The target was actinodefensin-associated protein B, or possibly a single domain of it. Its binding site lay across several strands and the neighbouring helices and loops, mixing hydrophobic side chains with polar and charged ones.

Target sequence: MTAPARNPSGRFVLGPRVRLTWLPFGGAVLLNEKTLALAECVEEDAAVMGRLLAGERPDPGDPDVRRVVRDLLTSQWLVVTDEAK

The binder was a nanobody, which started as: EVQLVESGGGVVQPGRSLRLSCAASGFTLRDYSMHWVRQAPGKGLEWIGNIWYRGRTNYNPSLKSLVTISRDDSTNTLYLQMNSLRAEDTAIYYCARTDRDSKRLIRYWYEAHYWGKGTLVTVSS

Structure prediction before any mutation:
Amino acid sequence: MTAPARNPSGRFVLGPRVRLTWLPFGGAVLLNEKTLALAECVEEDAAVMGRLLAGERPDPGDPDVRRVVRDLLTSQWLVVTDEAK
Amino acid sequence: EVQLVESGGGVVQPGRSLRLSCAASGFTLRDYSMHWVRQAPGKGLEWIGNIWYRGRTNYNPSLKSLVTISRDDSTNTLYLQMNSLRAEDTAIYYCARTDRDSKRLIRYWYEAHYWGKGTLVTVSS
């Protein structure tokens, strides 16, 4: 399944069995308990992820935000719920 | 071929300290980001911390004052020092290697192709 080209209408939440650890320097580590996948996010991308999880809509005109959204969704670190509005 | 072998686990009394080792072969430890992860009985995986290729360490904030990660380049060995052990620290402890892509600012998911077998620590009085 390809990542959406535009912002979905639901909320961003952590994928199933995904653990998120925020780091003191501003980055994050994601760990998938099922697949044993591990990802390190630098400060800038972790900040985007934090805003998404807080309910902010991603800016579709910002190519860095689009990249982060695409990457987090295609690897199922985040998923979108079916909540409208 | 890449291998990671953890050792140093065992039964230890609460309040004591323990140092775990992860012997690496087939690659040079300091060229990679190395991680410690644990799994308590019946629980999910918990990330403990890492040591970046230039020696910078990061820790799970819930464990920061209790653990220290280091490495010895001459023996190609990664260490986890654990202090003030508690019963809740009982777990299988794993070391893992992730690649660092020096051309990208974000490191995404890396498959766990290079995990050790784990070493069991039991904290019991």

Residues are numbered sequentially along each chain, without an antibody numbering scheme. All structures and binding changes were computed predictions, and none was measured.

At the start, binder Ser33 and His35 in the CDR1 loop and Asn50 in CDR2 gathered around target Glu40. Binder framework residues Leu45, Trp47 and Trp115 covered a largely hydrophobic surface that included target Leu23, Val29, Leu31 and Leu36. Each round edited the best design so far, called the reference.

## Round 1: Leu105Ile and Arg107Asp

Incorporating Leu105Ile and Arg107Asp was predicted to leave affinity about the same. Neither CDR3 position held a steady target contact before or after, which may explain why even a charge reversal mattered little. The starting design remained the reference.

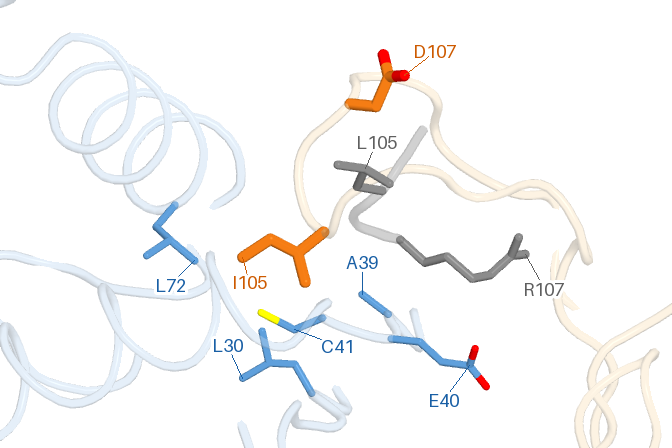
Leu105Ile and Arg107Asp, with the old binder laid onto the new pose, old side chains gray, new ones orange, and target residues including Glu40, Cys41 and Leu72 blue. Here and below, any dashes link polar atoms that lie close in one sampled model; the description keeps to bonds found in a majority of the models.

## Round 2: His35Lys and Trp109Gln

Introduced together, His35Lys and Trp109Gln were a large setback for predicted binding, and both were dropped. Binder His35 had rested against target Leu38 and Glu40, while Trp109 in CDR3 had only grazed target Ala39. The variant could not be placed reliably on the target. A flexible lysine may have been a poor substitute for the histidine ring, but neither edit was tested alone.

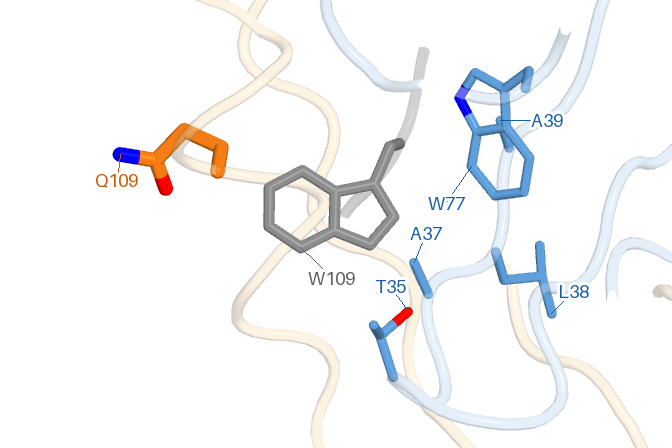
Trp109Gln, laid onto the earlier design's pose, near target Ala37, Ala39 and Trp77.

## Round 3: Thr98Val

Where Thr98Val was made, modelled affinity was preserved, and the reference stood. This CDR3 threonine had brushed target Leu38, and valine brushed both Leu38 and Glu40. Exchanging a hydroxyl for a methyl group apparently mattered little at so light a contact.

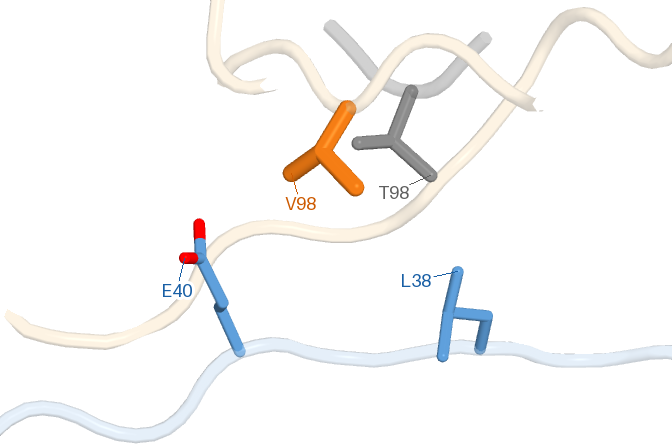
Thr98Val beside target Leu38 and Glu40.

## Round 4: Ser33Tyr and Leu105Val

For Ser33Tyr with Leu105Val, the predicted binding outlook was neutral, and neither was kept. Binder Ser33's hydrogen bond to target Glu40 gave way to tyrosine packing on the same residue, perhaps an even trade. Binder position 105 still had no steady partner, and binder Asn58 lost its packing against target Leu23.

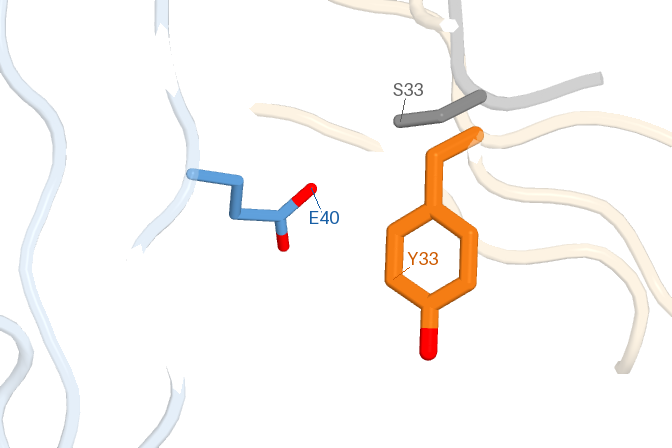
Ser33Tyr beside target Glu40.

## Round 5: Tyr108Leu and Tyr110Gly

Incorporating Tyr108Leu and Tyr110Gly boosted predicted affinity and gave a new reference. In CDR3, Tyr108 had skimmed target Glu40, Asp45 and Asp71, and Tyr110 had skimmed target Leu38. Leu108 now packed against target Trp77, while Gly110 had no lasting contact and binder Leu45 lost its packing on target Leu36. Removing the bulky rings may have let the loop settle into a firmer hydrophobic contact, though the credit belonged to the pair.

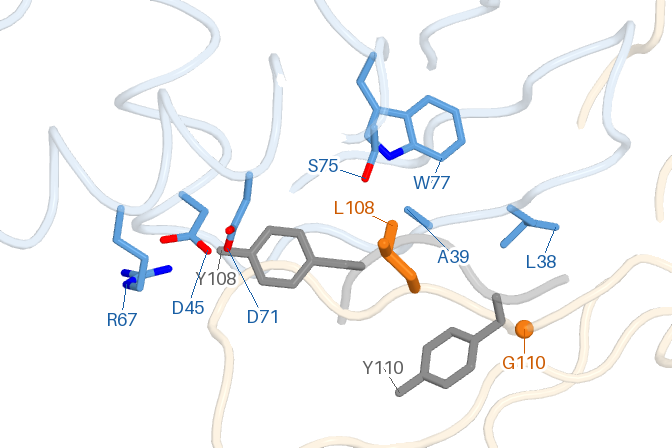
Tyr108Leu and Tyr110Gly among target Leu38, Asp45, Asp71 and Trp77.

## Round 6: Trp52Arg

Introduced into CDR2, Trp52Arg was an improvement for computed binding and was carried forward. Both side chains made only glancing contact with target Glu40, so the contacts alone did not explain the gain. Attraction between the positive arginine and the negative glutamate was a plausible cause.

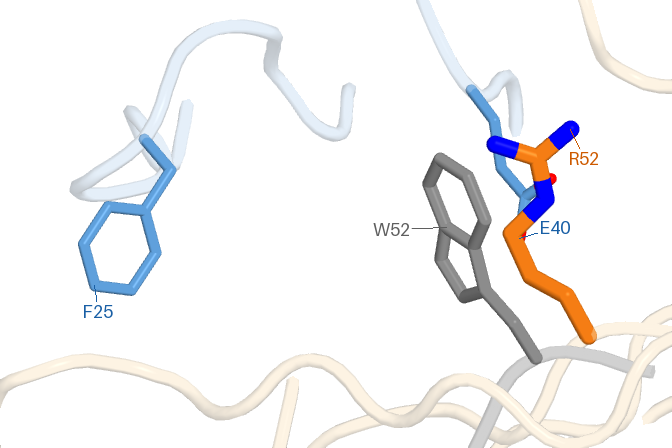
Trp52Arg near target Phe25 and Glu40.

## Round 7: Ala112Pro

With Ala112Pro, expected affinity held steady, and the reference was unchanged. Proline restricts the backbone, but neither it nor alanine engaged the target consistently from this CDR3 position.

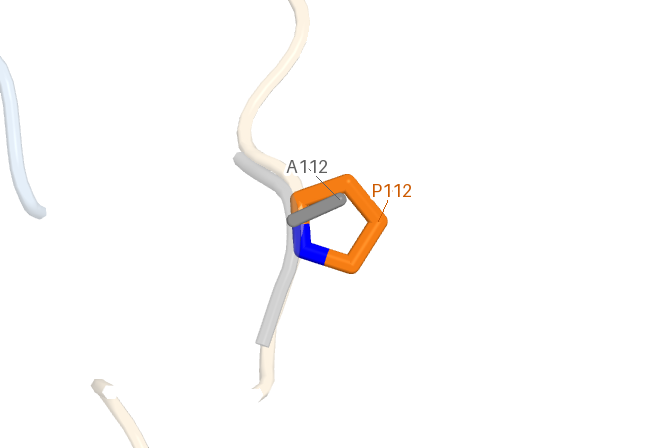
Ala112Pro, with no target residue close enough to draw.

## Round 8: Leu105Phe and His113Ser

The computed outlook for Leu105Phe with His113Ser was neutral, so the pair was set aside. By now, the reference's Leu105 packed against target Cys41, Asp45, Asp71 and Leu72, with a backbone hydrogen bond to Asp45, and its CDR3 neighbour His113 lay against target Ala37. Neither replacement kept those contacts. Binder Arg52 gained packing on target Glu40 as His35 lost it. The contacts did not explain why so much could be shed at no apparent cost.

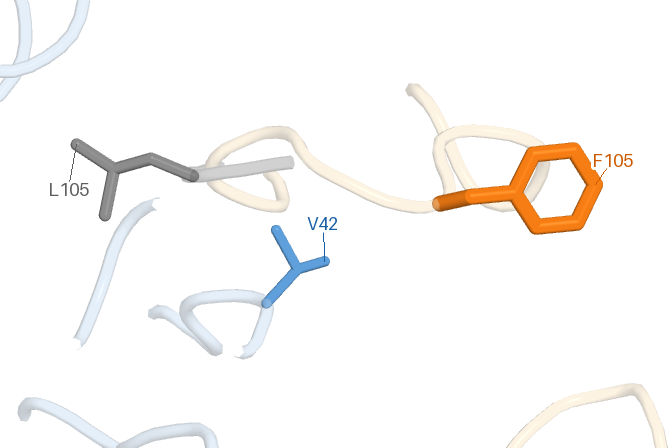
Leu105Phe near target Val42, with the old binder laid onto the new pose.

## Round 9: Ile106Thr and Arg107Phe

Incorporating Ile106Thr and Arg107Phe did not appreciably alter predicted affinity, and neither was retained. In CDR3, Ile106's packing on target Glu40 faded to a light touch with threonine. Binder Arg107 had formed a salt bridge with target Asp71 while lying near the like charge of target Arg70. Phenylalanine instead packed against target Asp71 and Trp77, so gains and losses may have cancelled.

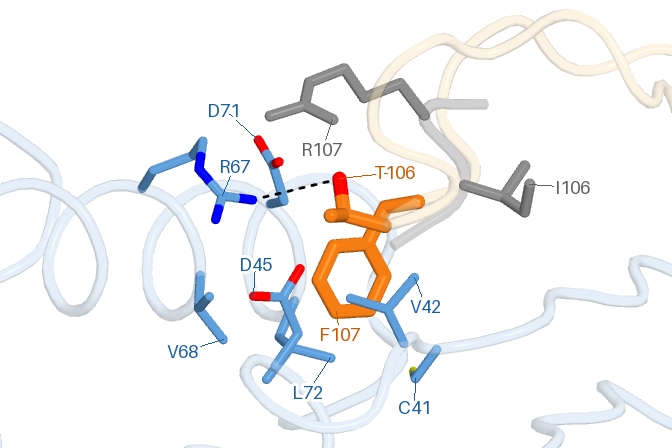
Ile106Thr and Arg107Phe near target Asp45, Arg67, Asp71 and Leu72.

## Round 10: Leu105Pro and His113Ala

Introduced together, Leu105Pro and His113Ala improved modelled binding and entered the reference. Like phenylalanine before it, proline gave up all of binder Leu105's steady contacts. Binder position 113 traded packing on target Ala37 for faint contact with target Leu36 and Leu38. These contacts did not account for the gain, which may have reflected a more suitable CDR3 shape.

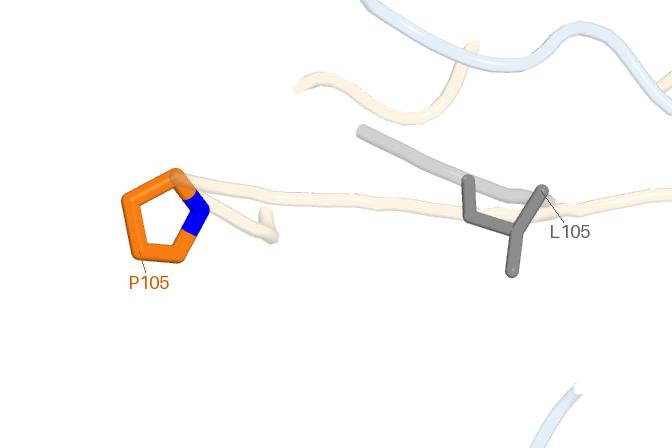
Leu105Pro, with the old binder laid onto the new pose and no target residue near enough to show.

## Round 11: Asn50Tyr and Arg56Trp

Where Asn50Tyr and Arg56Trp were made, predicted affinity was preserved, and the reference stayed. In CDR2, Asn50's hydrogen bond to target Glu40 was replaced by tyrosine packing against target Val29 and Glu40, which perhaps compensated. Binder Arg56 had only grazed target Phe25, and tryptophan found no stable partner.

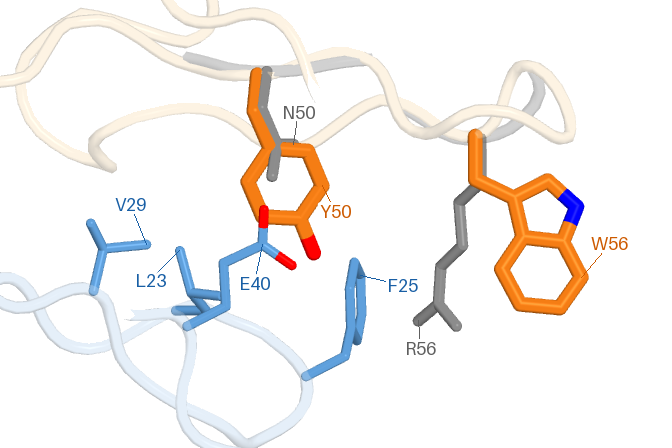
Asn50Tyr and Arg56Trp near target Leu23, Phe25, Val29 and Glu40.

## Round 12: Trp109Ser

For Trp109Ser, the modelled binding outlook was neutral, and the reference stood. Neither residue held a steady target contact, suggesting that the large ring was dispensable in this version of CDR3.

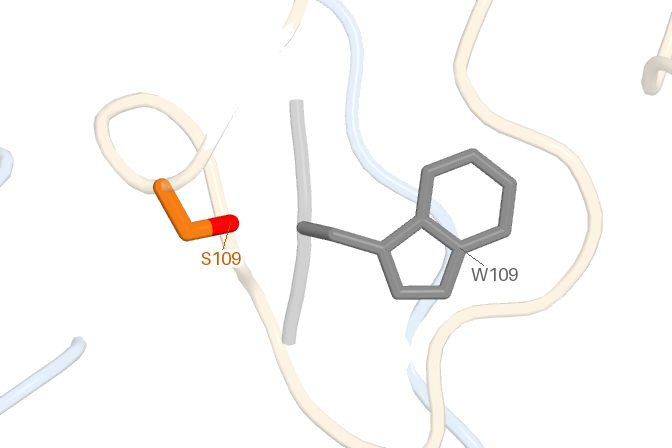
Trp109Ser, with the old binder laid onto the new pose and no target residue within drawing range.

## Round 13: Ser33Glu and Asn58Leu

Incorporating Ser33Glu and Asn58Leu reduced predicted affinity, and both were discarded. Binder position 33 exchanged a hydrogen bond to target Glu40 for a negative charge beside it. In CDR2, Leu58 only brushed target Leu23 and Glu40, whereas asparagine had packed on Leu23.

Elsewhere, binder His35 and Leu45 lost packing on target Glu40 and Leu31, respectively. Binder Pro61 met target Pro24, and binder Arg107 gained a salt bridge to target Asp45 but approached the positive target Arg67. Repulsion between the glutamates was a likely contributor, though it was not isolated.

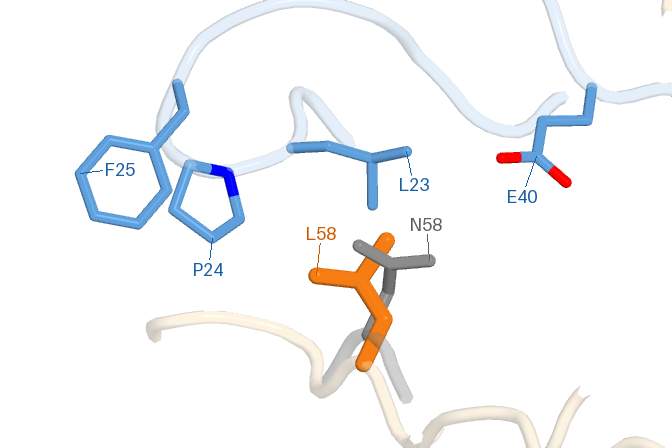
Asn58Leu near target Leu23, Pro24, Phe25 and Glu40.

## Round 14: Arg52Thr and Gly110Phe

Introduced as a pair, Arg52Thr and Gly110Phe were a setback for computed binding and were not kept. The reference's Arg52 by now formed a salt bridge with target Glu40, whereas the short, neutral threonine made no steady contact. Binder Gly110 had lightly touched target Leu38, and phenylalanine merely skimmed target Ala39 and Trp77. Lost charge pairing, renewed bulk in CDR3, or both could have been responsible.

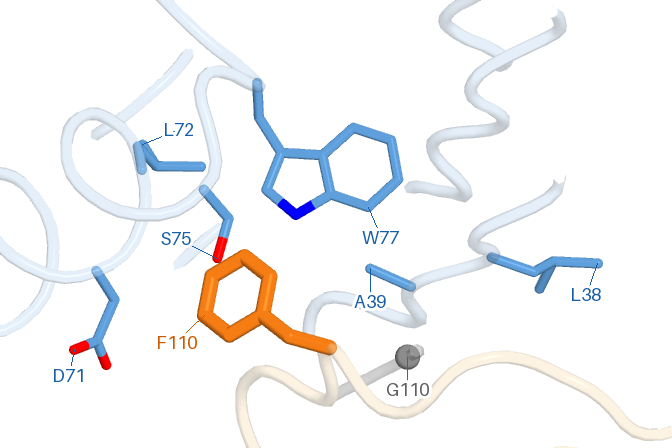
Gly110Phe among target Leu38, Ala39, Ser75 and Trp77.

## Round 15: Trp109Ser and Ala112Pro

Where Trp109Ser and Ala112Pro were made together, predicted affinity climbed, giving a new reference. Neither position had held a steady contact. Now binder Ser109 brushed target Ala37, Ser75 and Trp77, Pro112 packed against target Leu36, and binder Ala113 formed a backbone-to-backbone hydrogen bond with that leucine.

Each edit had been neutral alone, although Ala112Pro was tested on an earlier reference. Less bulk and a stiffer backbone may together have let CDR3 lie along the target strand.

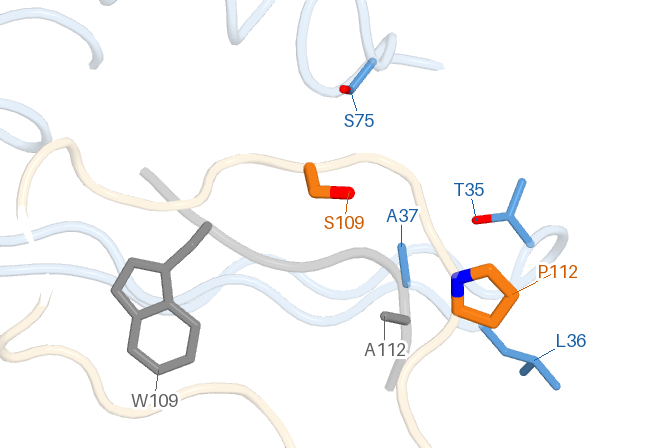
Trp109Ser and Ala112Pro near target Leu36, Ala37 and Ser75, with the old binder laid onto the new pose.

## Round 16: Asp101Pro

The predicted outlook for Asp101Pro was neutral, and it was not adopted. Neither residue at this CDR3 position engaged the target steadily. Binder Ile106 gained packing on target Glu40 and binder Ser109 a backbone hydrogen bond to target Trp77, perhaps offset by binder Thr98 losing its packing on target Leu38.

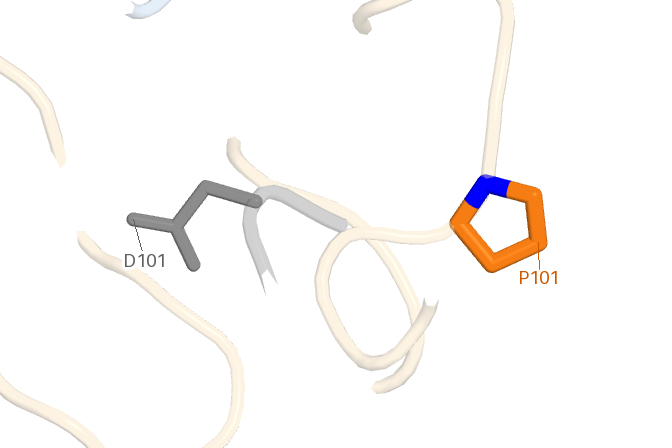
Asp101Pro, with the old binder laid onto the new pose and no target residue close enough to draw.

## The final design

The best design was that of round 15, predicted to bind far better than the start and with a confidently modelled interface. It carried Trp52Arg, Leu105Pro, Tyr108Leu, Trp109Ser, Tyr110Gly, Ala112Pro and His113Ala.

Final sequence: EVQLVESGGGVVQPGRSLRLSCAASGFTLRDYSMHWVRQAPGKGLEWIGNIRYRGRTNYNPSLKSLVTISRDDSTNTLYLQMNSLRAEDTAIYYCARTDRDSKRPIRLSGEPAYWGKGTLVTVSS

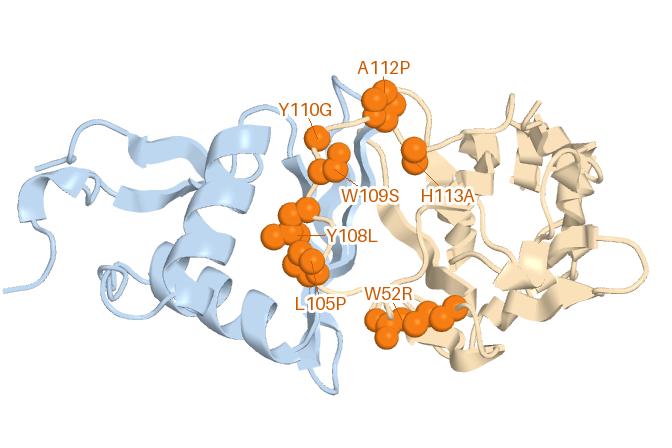
The final complex, with the target pale blue, the binder pale orange, and side chains that differ from the start as orange spheres.

## What this target wanted from a binder

The predictions favored hydrogen-bond donors and a positive charge around target Glu40, supplied by binder Ser33, His35, Asn50 and Arg52. Tyrosine was tolerated at 33 or 50 in paired edits, without gain. The large hydrophobic framework residues Leu45, Trp47 and Trp115 covered target Leu23, Val29, Leu31 and Leu36, though no substitutes were tested.

In CDR3, the predictions favored compact side chains and backbone hydrogen bonding. Binder Leu108 ended up packed against target Asp71 and Leu72, with backbone hydrogen bonds to target Ser75 and Trp77, and binder Gly110 also bonded to Ser75. Binder Pro112 and Ala113 held target Leu36, while binder Thr98 rested on target Leu38.

The changes to avoid, each predicted to weaken binding only as a tested pair, were lysine at binder position 35 with glutamine at 109, glutamate at 33 with leucine at 58, and threonine at 52 with phenylalanine at 110. Every one of those pairs replaced a partner of target Glu40, suggesting that its polar surroundings were the feature most worth protecting.